Q: The target is a DUF1857 family protein from Pseudomonadota: MKKRTAIPVNPEGEPRLTRAQAWKGLELKARDACLFLVPGLCTRCEVVEESATHLVREATIRGYDLREIVTLEPESKVAFFQAAGPRKGVTVNELFEDEEGALQLCFYSMPCAT

The starting binder is a nanobody: EVQLLESGGGLVQAGDSLRLSCAASGRTLSSYNNGWFRQAPGKEREFVAAISALSGSTYYADSVKGRFTISRDNAKNTVYLQMNSLKPEDTAIYYCAARPPLFSFSNPENWYLTYWGQGTQVTVSS

In silico complex, binder last:
């Protein structure tokens, strides 16, 4: 029911991002869904509540008004839960190093096989 | 939504310099990975240069290293390609591109997230 997808953060032939720099990319995603969606799909995204460990954002995506609770584990993972909207479950974006030490970005949904 | 518009192309002679501009509207370009690609007649579109959103580092195709420089003016929401010592083989349509942070131009995953300009023609005569 759940599928993991991973992409390399640092493909060959490009300057390397550190884990901290890659994390800044996920922080930008947490605050603004429109930055990471196909052109025209997201028309609004704003943070309406914020604390040390989570934020709440409101967005309009594909014409749906959404409210999401976003939890952050610094330099590790961001979890997205639609408190109001059509999607069930939790989507996770996670940074990890593979067996060769290469930084990867993984996308998966909860509940999932652990 | 980002709209990208290239300008500055034209006909020049070998050895000349030319500066391309890519102005953006809708969103701040500095939040994106910014790049230049080119496509010569009968060839596939190829990478020229990029600047990383998250690190600020620049990188170039081997064929243009030392001659081309990518830069960004955040106040004008504009990316530039300074092209020096132009050669006939640089003749192509040049495209500005933007991708979300973390999605590099070398990563074919999620290519549909790429914003492209309409292109500007550069022709270098001998």
């Amino acid at each position: 029911m759940k599928k993991r997808t991973a992409i390399p953060v640092n493909p060959e032939g490009e300057p390397r991002l550190t884990r901290a720099q890659a994390w800044k990319g996920l922080e930008l995603k947490a605050r603004d869904a429109c930055l990471f969606l196909v052109p025209g799909l997201c028309t609004r995204c704003e943070v309406v509540e914020e604390s040390a460990t989570h934020l709440v954002r409101e967005a309009t995506i594909r014409g749906y008004d959404l409210r999401e609770i976003v939890t952050l584990e610094p330099e590790s993972k961001v979890a997205f839960f639609q408190a109001a909207g059509p999607r069930k479950g939790v989507t996770v974006n996670e940074l990890f190093e593979d067996e060769e030490g290469a930084l990867q970005l993984c996308f998966y949904s909860m509940p999932c096989a652990t | 939504e980002v709209q990208l518009l290239e300008s500055g192309g034209g006909l020049v002679q070998a050895g000349d310099s030319l500066r391309l501009s890519c102005a953006a509207s809708g969103r701040t370009l500095s939040s994106y990975n910014n790049g230049w690609f080119r496509q010569a007649p009968g060839k596939e579109r190829e990478f020229v240069a990029a600047i990383s959103a998250l690190s600020g580092s620049t990188y170039y195709a081997d064929s243009v290293k030392g001659r081309f420089t990518i830069s960004r003016d955040n106040a004008k929401n504009t990316v530039y390609l300074q092209m020096n010592s132009l050669k006939p083989e640089d003749t192509a349509i040049y495209y500005c591109a933007a991708r979300p942070p973390l999605f590099s131009f070398s990563n074919p995953e999620n290519w549909y997230l790429t914003y492209w300009g309409q292109g500007t023609q550069v022709t270098v005569s001998s």

Where do the two meet?

A: Every structure and binding effect here is a computed estimate that only experiments could confirm. Numbering runs sequentially along each chain, with no antibody scheme.

The target offers a largely nonpolar surface built from helix residues A22, G25, L26, L35 and F36 and strand residues I7, L105 and F107. The nanobody's CDR3 covers it with P100 through F103. On one flank, CDR2 and CDR3 meet the target loop carrying E14 and P15. On the other, CDR1 touches target L35 and forms a salt bridge from R27 to target D32, while the end of CDR3 lies along target L37 to P39.

Q: What does L102Q+Y115F do?

A: It ranks far worse than the starting design, and no reliable binding pose emerges. In CDR3, L102 originally nestles against target A22, G25, L26 and L105, and Y115 rests on target P39. Phenylalanine keeps the ring, whereas glutamine brings a polar amide to a greasy patch. That makes L102Q the likelier cause, though neither substitution is tested alone.

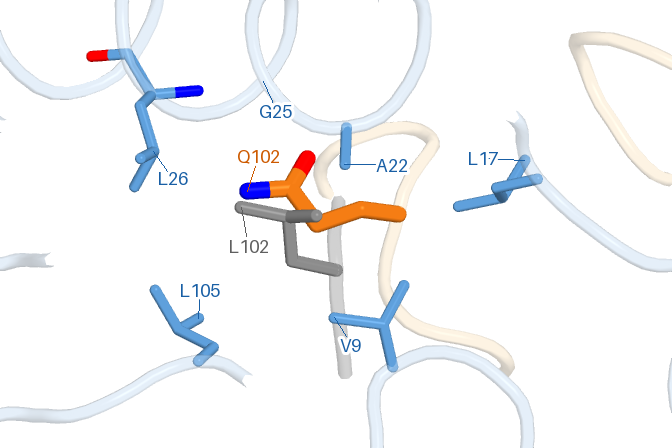
L102Q near target A22, G25, L26 and L105, with the old side chain gray, the new one orange and target residues blue. These views use one predicted model apiece and draw its polar contacts as dashes; only those that persist from model to model count as bonds in the text.

Q: How about Y59K+P101M+Y115D?

A: Predicted affinity decreases sharply, and the binder's placement becomes uncertain. Beforehand, Y59 in CDR2 hydrogen-bonds to target E14 and lies against E14 and P15, P101 in CDR3 touches target L35 and F36, and Y115 covers target P39. Trading two aromatic rings for charges while freeing a proline-stiffened loop could cost both packing and shape.

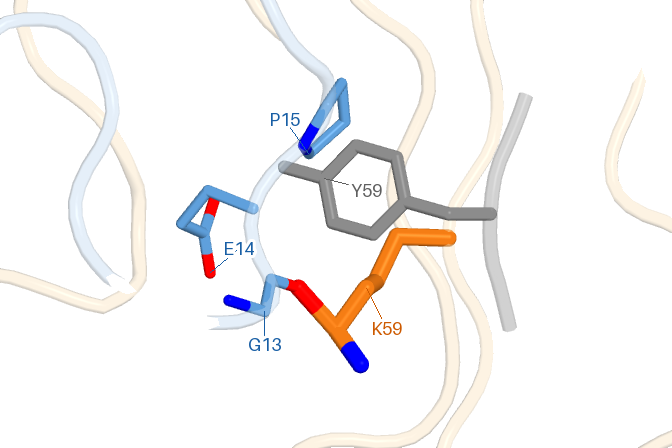
Y59K beside target G13, E14 and P15.

Q: And Y32L+F103S?

A: This is expected to be a much weaker binder. Position 32 in CDR1 still touches target L35, as R27 now does too, but serine at 103 loses the phenylalanine's contacts with target I7 and F107. Binder S106 also stops packing against target P11 and E14, and Y112 leaves target V38. Removing the large ring probably loosens CDR3 more widely.

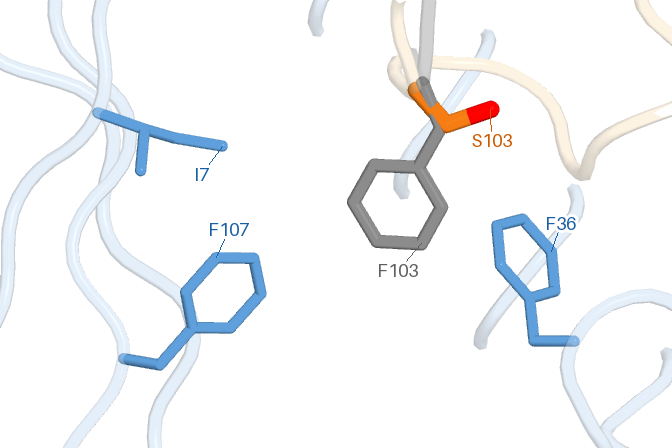
F103S with target I7, F36 and F107.

Q: What comes of S55H+F103T+L113S?

A: The combination is predicted to impair binding severely, leaving no dependable pose. S55 in CDR2 only grazes target L17 and Q21 to begin with. F103 and L113, however, are nonpolar CDR3 contacts, the latter with target L37 and V38. Small hydroxyl-bearing side chains would plausibly leave both patches poorly covered.

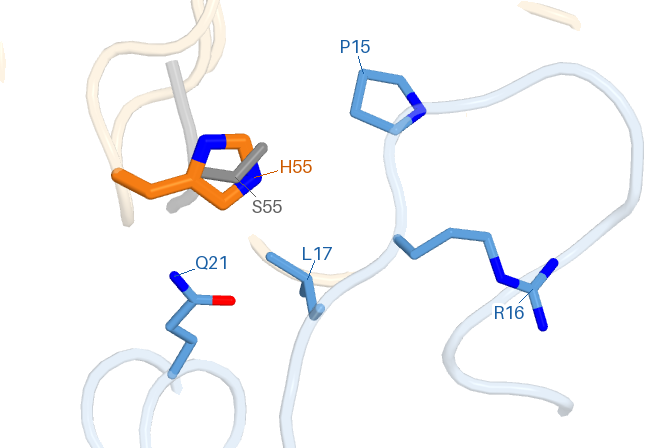
S55H near target P15, R16, L17 and Q21.

Q: What about L54G+S104K?

A: It ranks far worse, with no trustworthy pose. Glycine removes the CDR2 leucine that leans on target L17, K24 and G25. In CDR3, S104 touches target P11 and hydrogen-bonds to E14. Lysine could in principle pair with that glutamate, but may be too long for the space.

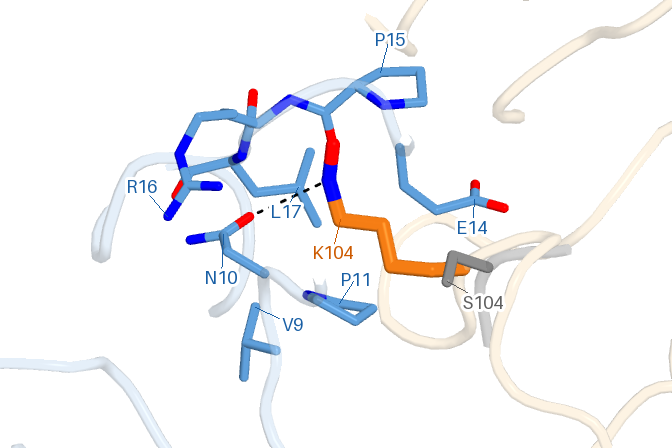
S104K beside the target stretch that includes P11, E14 and P15.

Q: How does L54Q+F103Y fare?

A: These substitutions are expected to hurt badly, and the complex cannot be modelled with confidence. Both roughly preserve size while adding polarity: an amide where L54 meets target L17, and a hydroxyl where F103 meets target I7 and F107. Burying either without a hydrogen-bond partner could be costly.

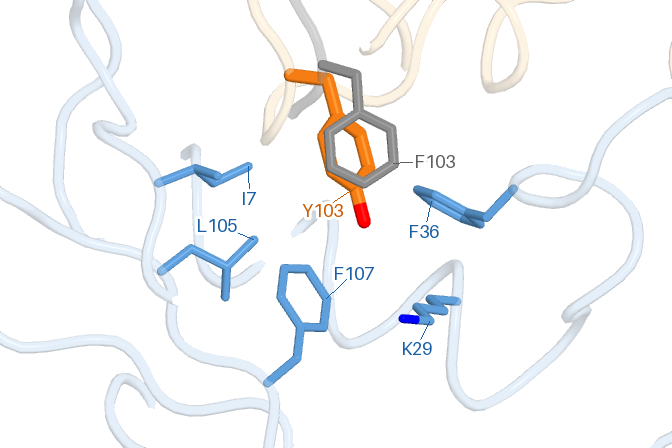
F103Y among target I7, K29, F36, L105 and F107.

Q: What happens with S57T+S104A+S106R?

A: Predicted affinity increases, and this becomes the best design so far, the base for what follows. T57 in CDR2 keeps the serine's contact with target P15. In CDR3, A104 gives up target P11 and a hydrogen bond to E14, resting against E14 instead. R106 likewise drops the serine's packing and side-chain bond there, but touches target G13 and keeps the backbone bond to E14. Binder F105 gains a backbone bond to E14, while R27 leaves target C34.

The loop may sit better when it holds the glutamate through its backbone, but the three substitutions share the credit.

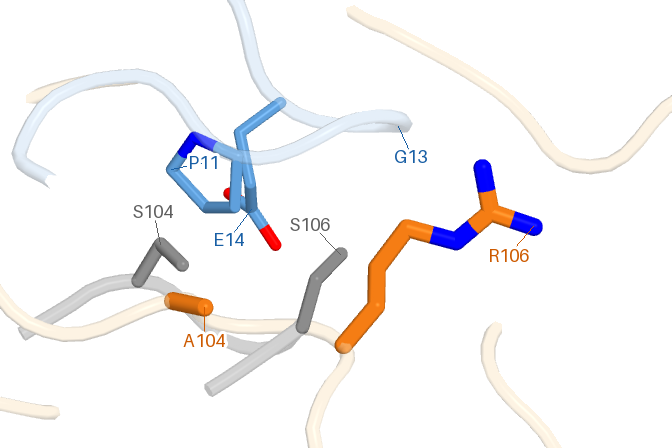
S106R and S104A with target P11, G13 and E14.

Q: What is the effect of S55G+T114A?

A: It ranks far below the best design so far and yields no convincing pose. S55 merely brushes target P15 to L17 and Q21, and T114 in CDR3 hardly reaches target P39. Such light contacts do not explain the drop; a change in loop shape is one possibility.

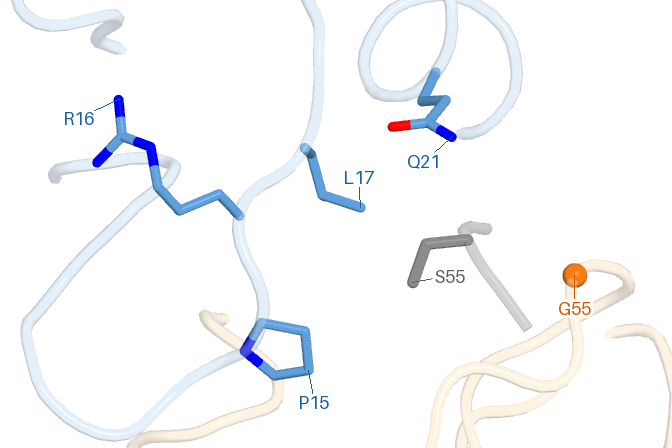
S55G near target P15, R16, L17 and Q21.

Q: And L54V+A104G+F105M?

A: Predicted affinity is essentially unchanged, so these are not kept. V54 retains target L17, Q21 and K24 but loses G25. G104 only skims target E14, while M105 preserves the backbone bond to it. Binder N107 adds another such bond, and P100 reaches target L35. Small losses and gains seem to cancel, and a backbone bond can survive a change of side chain.

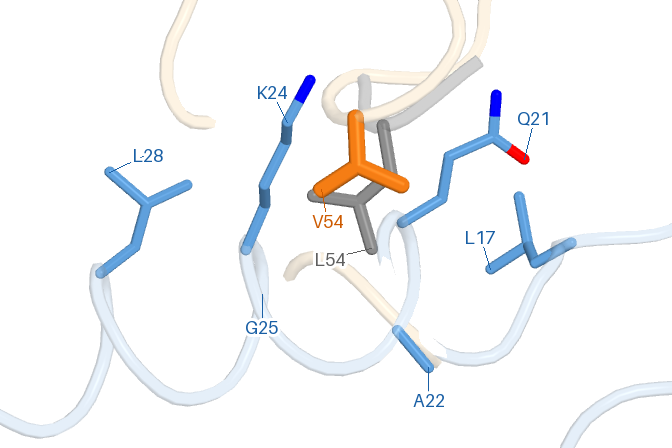
L54V with target L17, Q21, K24, G25 and their neighbors.

Q: What does Y59I+F105Y+Y112E give?

A: A far weaker binder is expected. I59 still lies against target E14 and P15 but cannot make the tyrosine's hydrogen bond, and Y105 loses the backbone bond to E14. E112 stays on target V38, putting a charge against a nonpolar side chain. The weakened hold on E14 and that mismatch could both contribute.

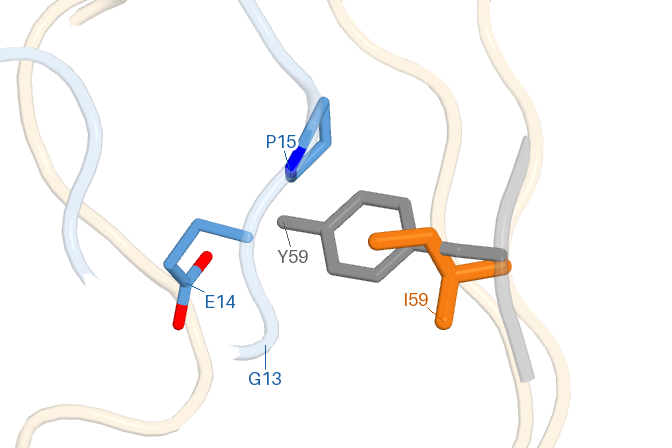
Y59I beside target G13, E14 and P15.

Q: How about L54F+R106G?

A: The pair is predicted to impair binding greatly, and no pose is well supported. Phenylalanine may be too bulky where leucine fits against target L17, Q21, K24 and G25. Glycine removes the arginine that touches target G13, and may make the backbone that bonds to E14 too flexible.

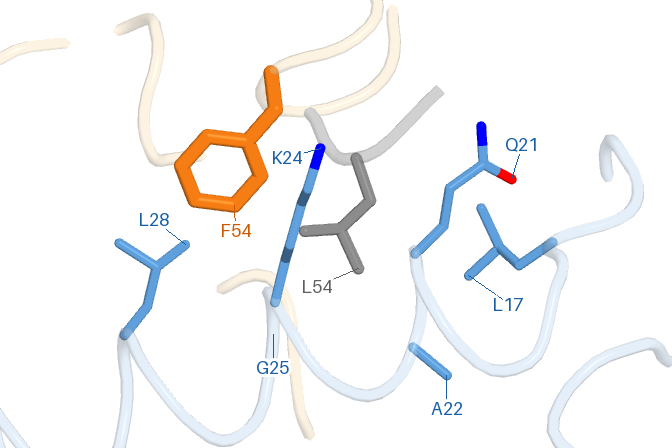
L54F facing target L17, Q21, K24, G25 and nearby residues.

Q: What follows from S31N+S52N?

A: The pair is expected to help, and both substitutions are carried forward. N31 in CDR1 keeps the serine's contact with target L35. N52 in CDR2 settles against target P15, where serine only brushes P15 and L17. The slightly longer side chains may fill out the edges of the interface while remaining comfortable in water.

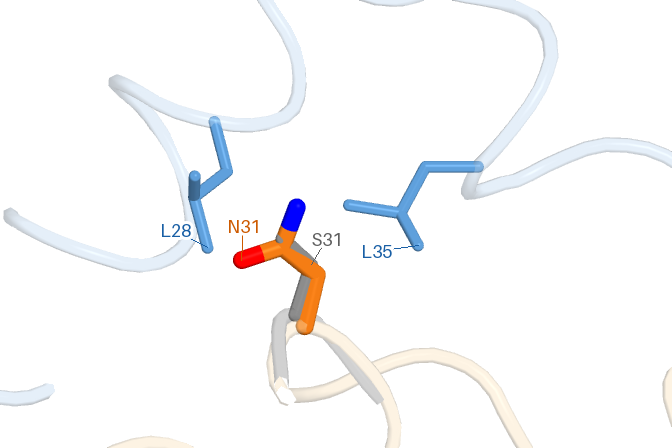
S31N with target L28 and L35.

Q: And N34T+W111D?

A: This ranks better and is the new best design so far. Neither binder position, 34 in CDR1 or 111 in CDR3, steadily touches the target before or after. Elsewhere, R106 gains packing against target E14, and framework residue E1 loses packing against target G40 while keeping its hydrogen bond. These contacts hardly explain the gain, which may come indirectly from how the loops are supported.

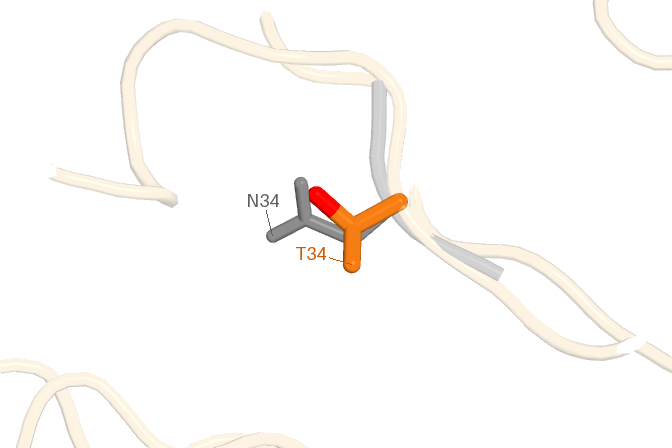
N34T, with no target residue close enough to be drawn.

Q: What does L102R+A104V do?

A: Predicted affinity decreases greatly, and the binder shifts. R102 abandons the leucine's patch at target A22, G25, L26 and L105, forming a salt bridge with target E14 and hydrogen bonds to V9, N10 and P15. Position 104 moves from target E14 to F36, and F103 moves onto target V9, A22 and G25. Binder N52 and T57 lose target P15, and E1 loses its bond to G40. The new polar contacts apparently cannot repay the disrupted fit.

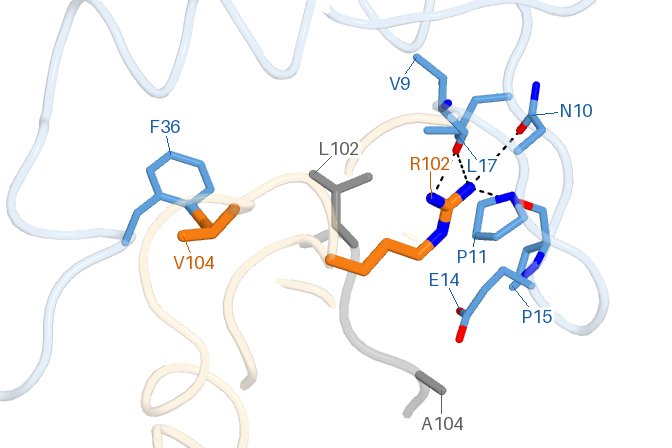
L102R and A104V with target residues including V9, N10, E14, P15 and F36.

Q: What about L102I+T114S?

A: It ranks about the same and is not adopted. I102 holds target G25, L26 and L105, missing only A22, and S114 remains marginal at target P39. Binder R106 adds packing against target G13. Compared with the glutamine and arginine variants, this suggests that position 102 needs nonpolar character more than leucine's exact shape.

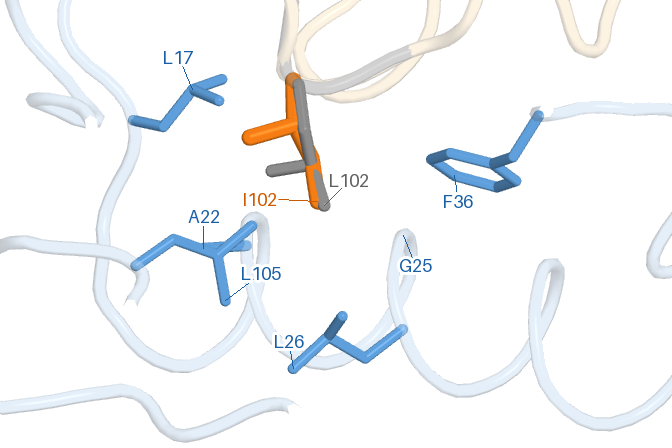
L102I among target A22, G25, L26, L105 and their neighbors.

Q: How does T57S+R106S turn out?

A: Restoring these two serines is expected to hurt, so the best design so far stands. S57 still touches target P15. S106 keeps its packing and backbone bond to target E14 and adds a side-chain bond, but loses the arginine's hydrogen bond to the backbone of target G13. Binder A104 gains target P11, while N31 loses target L28 and N52 loses P15. T57, R106 or both therefore seem to matter, perhaps by seating the neighboring loops.

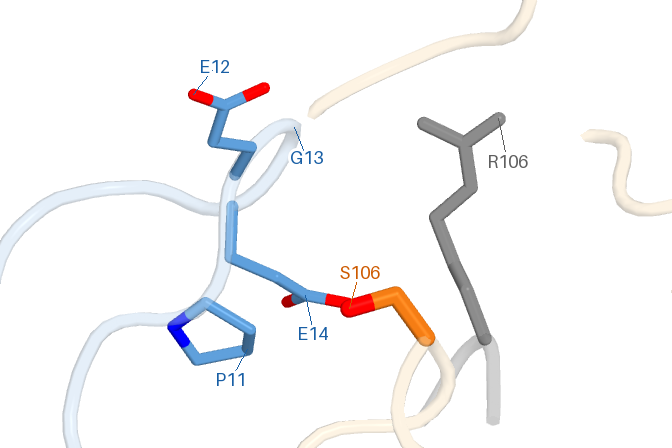
R106S beside target P11, E12, G13 and E14.

Q: Which design is best overall?

A: The one carrying S31N+N34T+S52N+S57T+S104A+S106R+W111D, which ranks far better than the start and has a confidently predicted interface: EVQLLESGGGLVQAGDSLRLSCAASGRTLSNYNTGWFRQAPGKEREFVAAINALSGTTYYADSVKGRFTISRDNAKNTVYLQMNSLKPEDTAIYYCAARPPLFAFRNPENDYLTYWGQGTQVTVSS

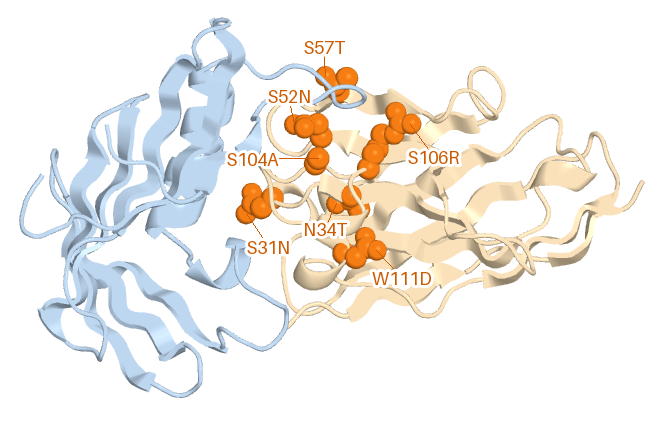
The whole final complex, with the target pale blue, the binder pale orange and side chains that differ from the start as orange spheres.

Q: What does this target want from a binder?

A: The predictions favor a nonpolar center, though every step combines substitutions, so single-position preferences are inferences. Binder position 102 suits leucine or isoleucine against target G25, L26 and L105. Position 103 suits phenylalanine, which in the final design meets target I7 and F36, and 54 suits a medium aliphatic side chain by target L17 and K24. P100 and P101 cover target F36 and L35, while Y112, L113 and Y115 line target V38 and P39.

Around target G13 to P15, the predictions favor hydrogen bonds and a close fit: Y59, the backbones of 105 and 106, arginine at 106 together with T57, and a small residue at 104. N31 and N52 suit the rim, and T34 with D111 is favored without direct contact.

They argue against polar or charged groups at 54, 102 and 103, extra bulk at 54 or 104, and giving up nonpolar packing for a salt bridge. Even a lightly touching residue such as S55 may not be free to change.